# Designing a nanobody against a bacterial thiamine-binding domain

A methionine sits on the face of a helix, its flexible, oily side chain close to two glutamates. Beside that helix runs a β-strand whose backbone offers hydrogen bonds. This is the site on our target, a bacterial thiamine-binding protein domain-containing protein, and the binder is a 121-residue nanobody. Every structure and outcome here comes from a model's predictions, and none from experiment.

Target: MKVMIQVSVYPLGTEKIGERVMEAIQAISDMGLETFTNPMSTTISCELEDGLEALGKMYRAIGQDGKAIMNVTVSNACG

Starting nanobody: QVQLVESGGRLVQTGGSLRLSCAASGDTDSIFIVGWFRQAPGKEREFVAAILWSDGSPYYADSVAGRFTISRDNAKNTVALQMNSLKPEDTAIYYCAAHLGGVRGKLYGYWGQGTQVTVSS

Computed backbone of the complex, before any changes:
Amino acid sequence: MKVMIQVSVYPLGTEKIGERVMEAIQAISDMGLETFTNPMSTTISCELEDGLEALGKMYRAIGQDGKAIMNVTVSNACG
Amino acid sequence: QVQLVESGGRLVQTGGSLRLSCAASGDTDSIFIVGWFRQAPGKEREFVAAILWSDGSPYYADSVAGRFTISRDNAKNTVALQMNSLKPEDTAIYYCAAHLGGVRGKLYGYWGQGTQVTVSS
């Protein structure tokens, strides 16, 4: 099932937000995902199963070093 | 589109230092992240370090943390990788790669040709 996933991460309790965001991005950098990045979020176009795996990798990476919120929207309506 | 050219790779002795440079040209205003990757013979390409373009926040692989420093020079659209306390295990081809914002594509969709770093024992 093809989906688009919009994801934003919000590290909590740190002033080094950029480093935590990059940690999340590096966790999925080898998956070959089609993405569109803007200042507020990254949108991933993928098979559902690959997208769910990516979200898990991202959250485990930033969550093991502190508290964080991950906001996710999943849609199959874009194609 | 962005073009990336690495330079500075050479032979150095164990314990030595080396500075790599990555010059970016083209649509550099769209750069979101620049990263360094490396590939040793017979091994898969691995992440080394990355820098967030907007504020200069760095991120390092555990294997290089404390020895390598990534930085950028906005005036010249260049990213540097300072490599200290080099080990034979650091021997690899080093690649500069970029992730652009506002463009549909793969993470790290733009790559340089690579520069060889050899650390002798």

Numbering runs sequentially along each chain and follows no antibody scheme. Each round edits the template, meaning the best nanobody so far, and is judged against it.

## 1. Arg104→Tyr

Problem: Arg104, in the binder's CDR3 loop, packs against target Glu34 and forms a salt bridge with it. What does Arg104→Tyr do?

Solution: The variant ranks far lower, and the model cannot place it reliably on the target. Tyrosine has no positive charge to offer Glu34, so losing the salt bridge is a likely cause.

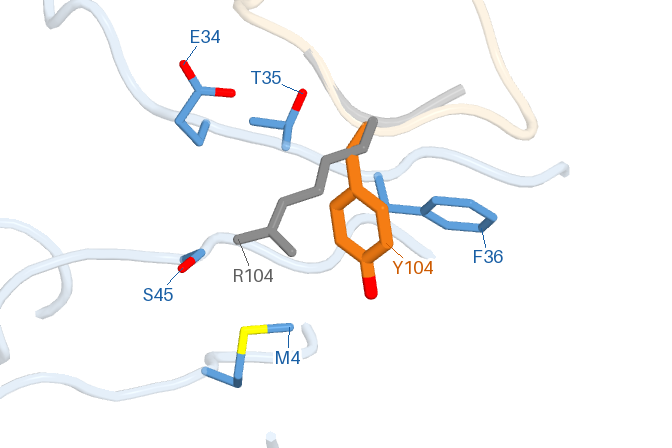
Arg104→Tyr near target Glu34, Thr35 and Phe36, with the old side chain gray, the new one orange and target residues blue. Dashes in these pictures mark polar contacts in a single prediction; the description keeps to bonds found in a majority of the models.

## 2. Ser57→Glu/Gly102→Lys

Problem: Ser57 in CDR2 touches target Gly18 and Glu19, while Gly102 in CDR3 hydrogen-bonds backbone to backbone with target Thr37. How does Ser57→Glu/Gly102→Lys fare?

Solution: It comes out far behind in the prediction, with no dependable pose. Lysine may crowd a close backbone pairing, but this round cannot separate the edits.

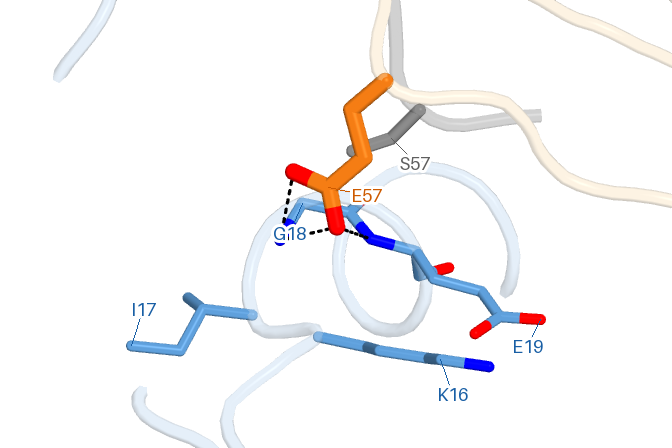
Ser57→Glu beside target Lys16, Gly18 and Glu19.

## 3. His99→Gln/Leu100→Tyr

Problem: In CDR3, His99 packs on target Thr37 and hydrogen-bonds to it, whereas Leu100 has no lasting target contact. What follows from His99→Gln/Leu100→Tyr?

Solution: The pair is predicted to impair binding, and the pose becomes uncertain. Glutamine may miss histidine's hydrogen bond, or tyrosine may disturb the loop.

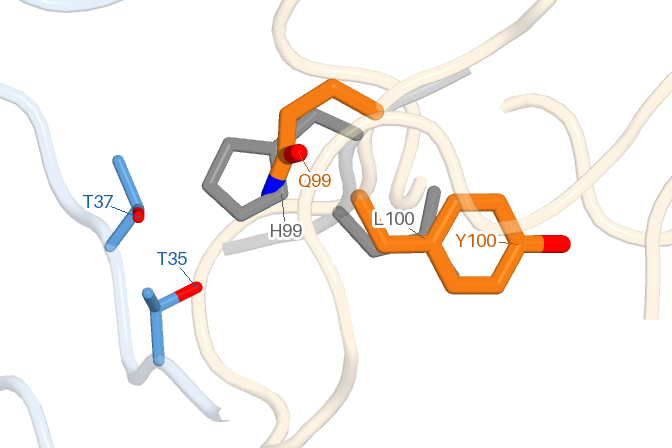
His99→Gln/Leu100→Tyr near target Thr35 and Thr37.

## 4. Ile33→Tyr/Asp55→Ser

Problem: Ile33 in CDR1 rests on target Ile25, and Asp55 in CDR2 only grazes target Gly18. Where does Ile33→Tyr/Asp55→Ser land?

Solution: By the model, it is much less likely to bind, and no trustworthy complex emerges. Tyrosine may be too bulky against the helix, although the serine could share the blame.

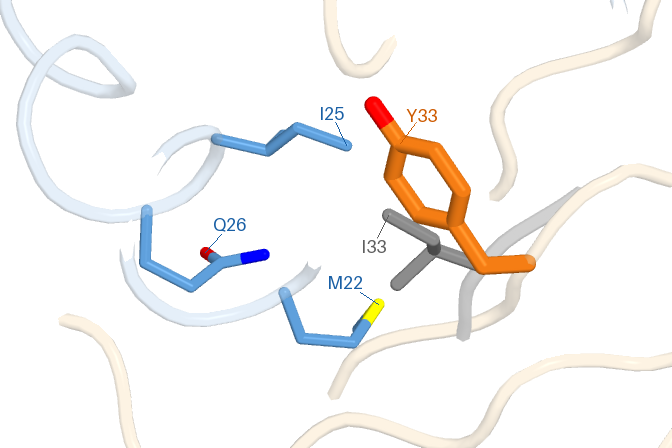
Ile33→Tyr facing target Met22, Ile25 and Gln26.

## 5. Gly101→Leu/Tyr108→Trp

Problem: In CDR3, Gly101 hardly reaches target Thr37. Tyr108 lies against target Gln26 and Ser29, hydrogen-bonding to Gln26. What is the effect of Gly101→Leu/Tyr108→Trp?

Solution: The predicted effect is positive, and this becomes the template. Leu101 packs on target Thr37 and Asn38, while Trp108 packs on Ser29 and now hydrogen-bonds there. Binder Tyr59 picks up target Glu19 as binder Pro58 releases it, and His99 loses its packing on Thr37. Covering more of the strand may help, but neither edit is tested alone.

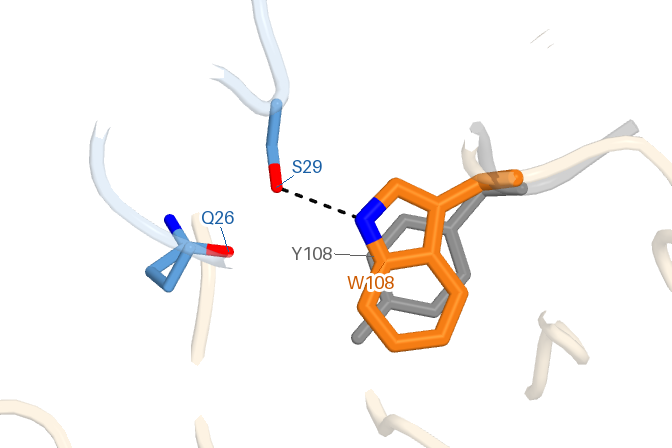
Tyr108→Trp beside target Gln26 and Ser29.

## 6. Leu52→Ile

Problem: Leu52 in CDR2 packs on target Met22. Does the isomer swap Leu52→Ile matter?

Solution: The design ranks lower. Ile52 still touches Met22 and adds target Gly18, so the contacts do not explain the drop. Branching closer to the backbone may fit less comfortably here.

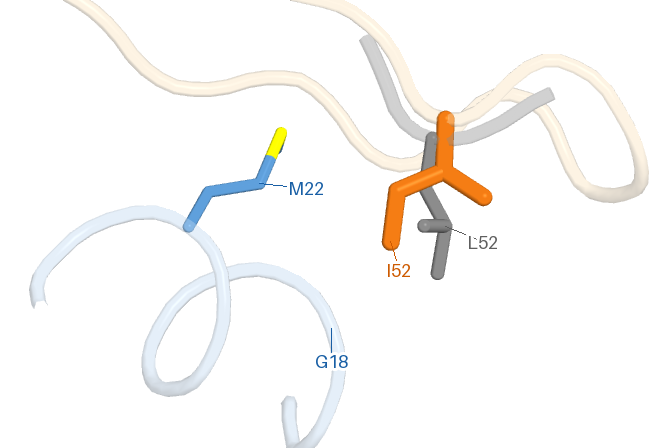
Leu52→Ile near target Gly18 and Met22.

## 7. Tyr59→Arg/His99→Gln

Problem: Tyr59 in CDR2 spans target Glu19, Met22, Glu23 and Gln26, and His99 hydrogen-bonds to target Thr37. What happens with Tyr59→Arg/His99→Gln?

Solution: The variant comes out behind in the prediction. Arg59 gains a salt bridge to Glu23 but leaves Glu19 and Gln26. Gln99 loses the Thr37 bond and merely brushes target Ile25, and binder Arg104 loses a hydrogen bond to target Ser45. The new charge pair apparently cannot repay these losses.

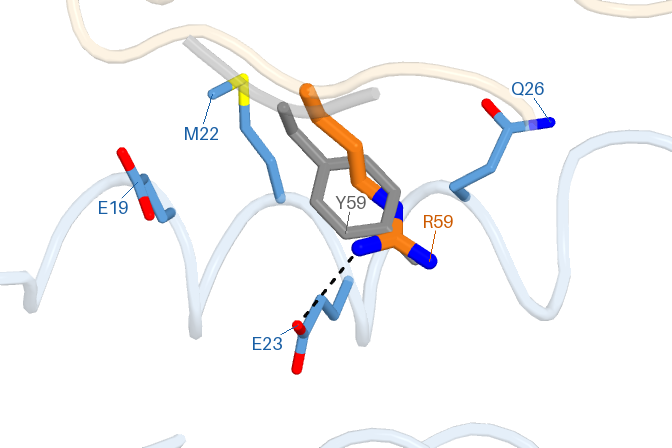
Tyr59→Arg along target Glu19, Met22, Glu23 and Gln26.

## 8. Phe32→Tyr/Ser57→Glu

Problem: Phe32 in CDR1 packs on target Thr37, and Ser57 touches target Gly18. How does Phe32→Tyr/Ser57→Glu compare?

Solution: It is predicted to improve binding and is carried forward. Tyr32 keeps the Thr37 contact, though binder Ile33 leaves target Ile25. Glu57 packs on target Lys16, Gly18 and Glu19 and hydrogen-bonds to the backbone of the latter two.

Exposed amides at the start of a helix welcome a carboxylate, which may outweigh Glu19's nearby negative charge. Tyr32 could also contribute. In hindsight, Gly102→Lys is the likelier culprit in round 2.

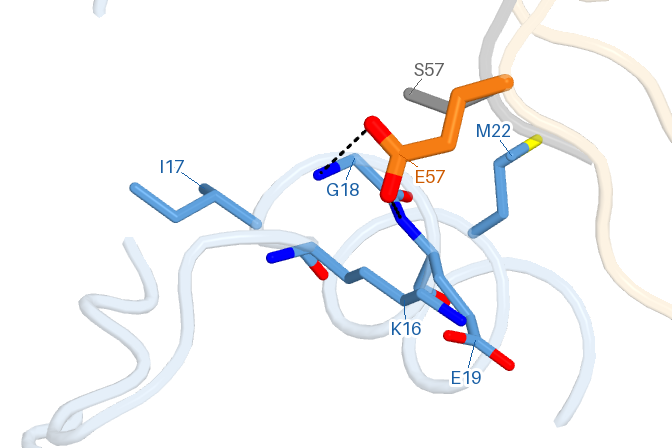
Ser57→Glu beside target Lys16, Gly18 and Glu19.

## 9. Glu57→Lys

Problem: Glu57 bonds to the backbone of target Gly18 and Glu19, close to Glu19's like charge. What does the charge reversal Glu57→Lys bring?

Solution: The predicted effect is strongly negative. Lys57 only skims target Glu15 and Met22, and binder Tyr59 loses Glu19. Lysine cannot accept hydrogen bonds from backbone amides, which seem to matter more here than the neighboring acid.

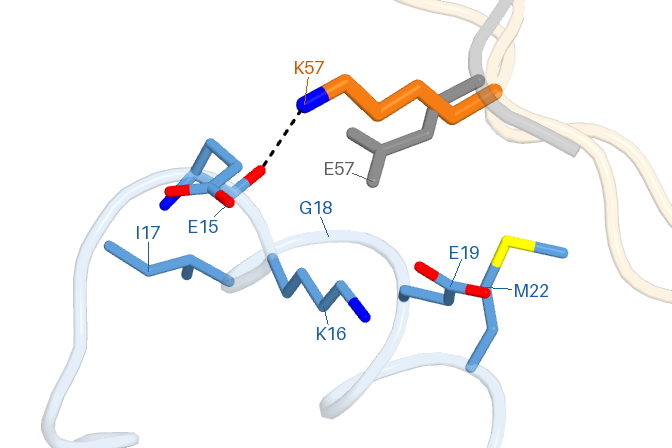
Glu57→Lys near target Glu15, Gly18, Glu19 and Met22.

## 10. Ile33→Leu

Problem: Binder Ile33 now packs on target Met22. How does Ile33→Leu rank?

Solution: It ranks lower. Leu33 reaches both Met22 and target Ile25, but binder Tyr59 loses target Glu19. The altered shape may nudge the nanobody along the helix, trading one contact for another.

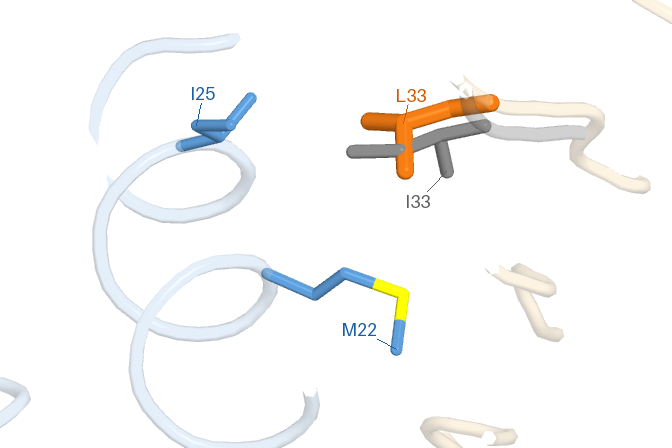
Ile33→Leu facing target Met22 and Ile25.

## 11. Leu107→Ile

Problem: Leu107 in CDR3 sits between helix and strand, touching target Ile25, Ile28, Ser29 and Thr35. What comes of Leu107→Ile?

Solution: The design is more likely to bind, by the model, and becomes the template. Ile107 has the same partners, while binder Trp108 gains a hydrogen bond to target Gln26 and stops packing on Ser29. Isoleucine may fit this groove better and reposition its neighbor.

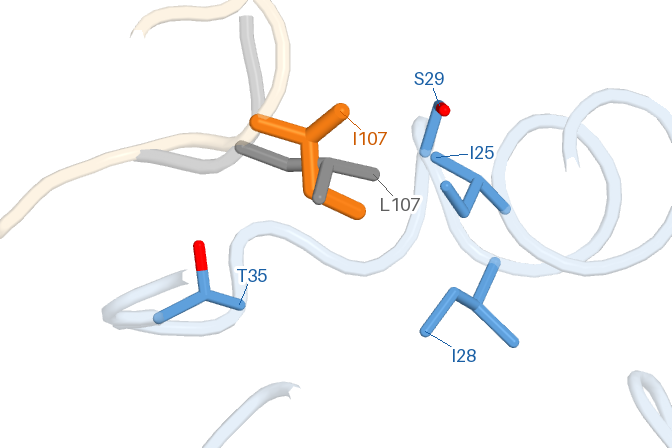
Leu107→Ile among target Ile25, Ile28, Ser29 and Thr35.

## 12. Gly102→Pro/Arg104→Ser

Problem: Binder Gly102 pairs with the backbone of target Thr37. Arg104 packs on target Glu34 and Phe36 and salt-bridges to Glu34. What does Gly102→Pro/Arg104→Ser do?

Solution: It falls far behind in the prediction, and the model settles on no convincing placement. Proline lacks an amide hydrogen and restricts the backbone, while serine cannot form the salt bridge. Either could suffice.

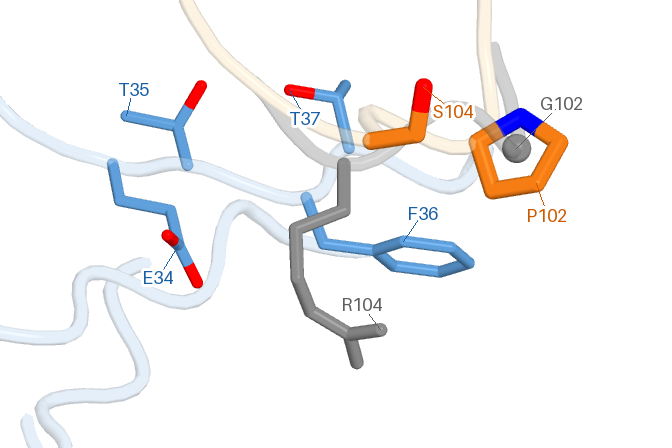
Gly102→Pro/Arg104→Ser, laid onto the earlier design's pose, along target Glu34, Thr35, Phe36 and Thr37.

## 13. Gly105→Ser

Problem: Gly105 in CDR3 hydrogen-bonds through its backbone to target Thr35. What is the effect of Gly105→Ser?

Solution: The ranking is about level, and the template stays. Ser105 keeps the same bonds, so there appears to be room for a small side chain.

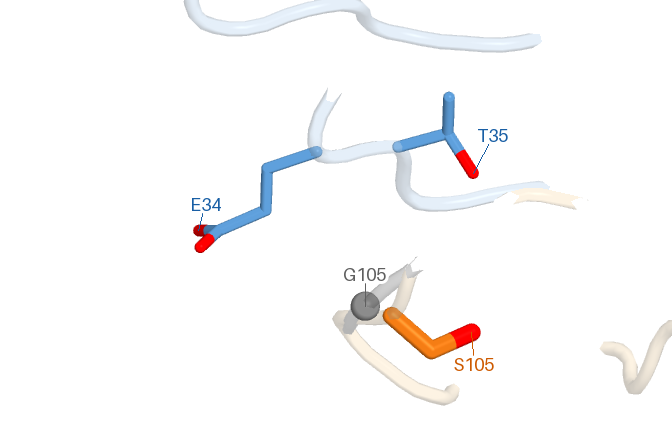
Gly105→Ser beside target Glu34 and Thr35.

## 14. Ile51→Thr

Problem: Ile51 in CDR2 has only marginal contact with target Met22. What does Ile51→Thr change?

Solution: The predicted effect is roughly neutral, and the edit is not kept. Thr51 is just as peripheral, and its similar branching probably preserves the local backbone.

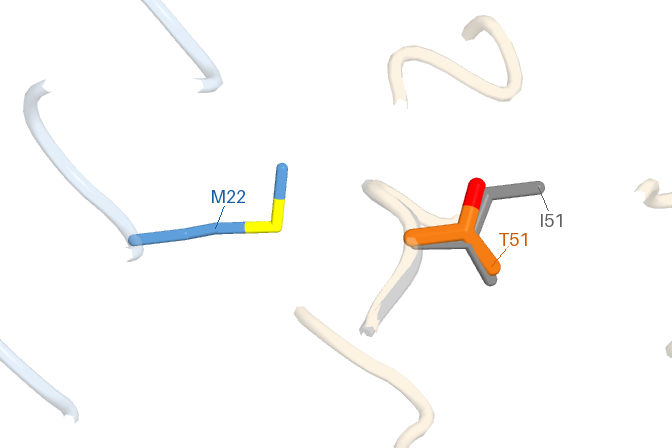
Ile51→Thr near target Met22.

## 15. Ile51→Pro

Problem: Binder Ile51 still only brushes target Met22. How about Ile51→Pro?

Solution: This is predicted to impair binding severely. Pro51 makes no consistent target contact, and binder Glu57 loses its bonds to the backbone of target Gly18 and Glu19. Since threonine is tolerated, proline probably acts by distorting CDR2.

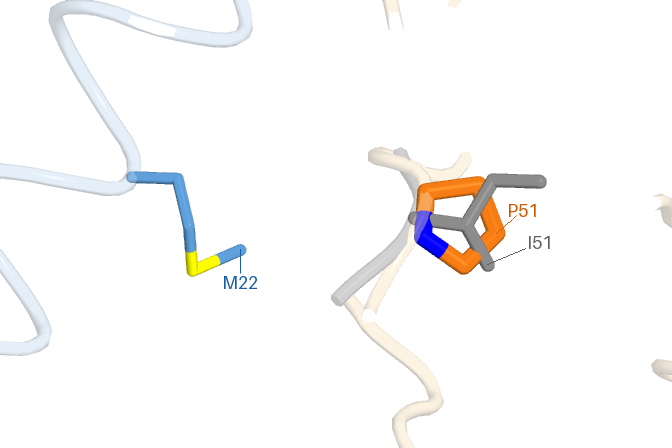
Ile51→Pro near target Met22.

## 16. Tyr32→Trp/Glu57→Ser

Problem: Binder Tyr32 packs on target Thr37, while Glu57 touches target Lys16 and bonds to the backbone of Gly18 and Glu19. Where does Tyr32→Trp/Glu57→Ser land?

Solution: The model finds it less likely to bind. Trp32 extends to target Val21 and Ile25, but Ser57 retains only a contact with Gly18. The lost hydrogen bonds are a plausible cause, though tryptophan's own effect is unknown.

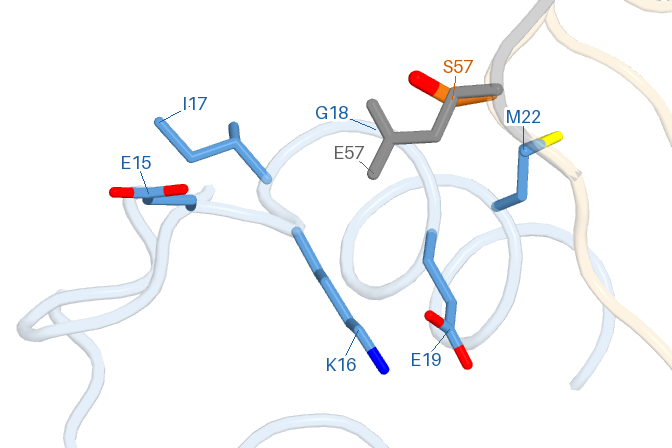
Glu57→Ser near target Lys16, Gly18 and Glu19.

## 17. Leu52→Pro

Problem: Binder Leu52 lies against target Met22. What follows from Leu52→Pro?

Solution: The variant ranks much lower. Pro52 still touches Met22, yet binder Glu57 loses its packing on target Gly18 and its bond to Glu19's backbone. As at position 51, proline seems to reshape the loop that presents Glu57.

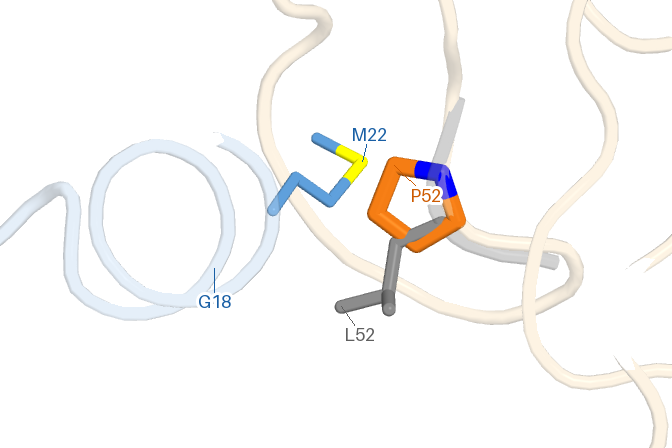
Leu52→Pro near target Gly18 and Met22.

## 18. His99→Trp

Problem: Binder His99 packs on target Ile25 and hydrogen-bonds to Thr37. How does His99→Trp fare?

Solution: The predicted effect is strongly negative, with no reliable pose. The larger ring probably crowds the space between helix and strand and cannot reproduce histidine's bond.

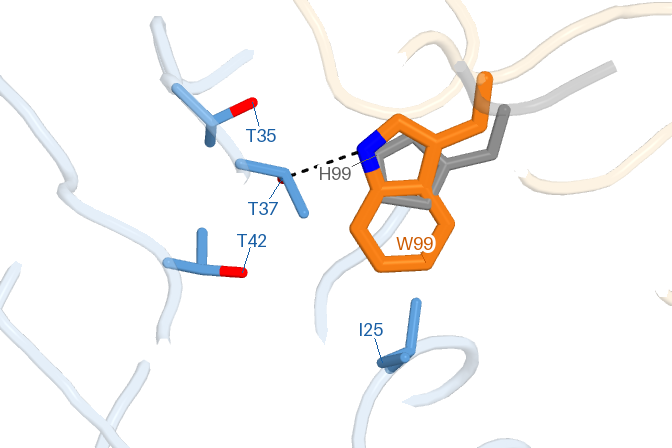
His99→Trp near target Ile25, Thr35 and Thr37.

## What this target wants

The best design is the template from round 11, carrying Phe32→Tyr/Ser57→Glu/Gly101→Leu/Leu107→Ile/Tyr108→Trp. It ranks far above the starting nanobody, and its predicted interface is confident.

Final nanobody: QVQLVESGGRLVQTGGSLRLSCAASGDTDSIYIVGWFRQAPGKEREFVAAILWSDGEPYYADSVAGRFTISRDNAKNTVALQMNSLKPEDTAIYYCAAHLLGVRGKIWGYWGQGTQVTVSS

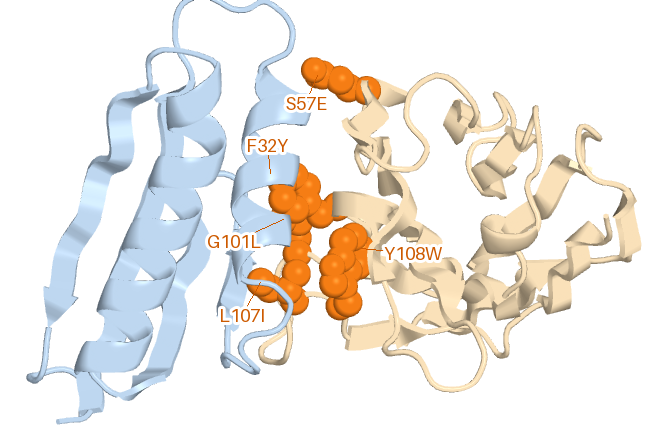
The whole final complex, with the target pale blue, the binder pale orange and side chains that differ from the start as orange spheres.

Along the target's strand, the predictions favor a CDR3 that pairs backbone to backbone, with glycine at 102 facing Thr37 and glycine or serine at 105 facing Thr35. They favor arginine at 104 for target Glu34 and histidine at 99 for Thr37. Binder Tyr32 and Leu101 add packing around Thr37, though each arrives with a partner edit.

Along the helix, they favor glutamate at 57 for the backbone of target Gly18 and Glu19. Shape matters among the hydrophobic residues, with leucine at 52 and isoleucine at 33 against target Met22, and isoleucine at 107 between helix and strand. Binder Tyr59, Trp108 and framework Phe47 all meet target Gln26.

The predictions disfavor proline at 51 or 52, lysine at 57, tryptophan at 99 and tyrosine at 104. Paired edits also cast doubt on tyrosine at 33, arginine at 59, glutamine at 99 and replacing Gly102. An added contact counts for little in these models when backbone hydrogen bonds are lost along with it.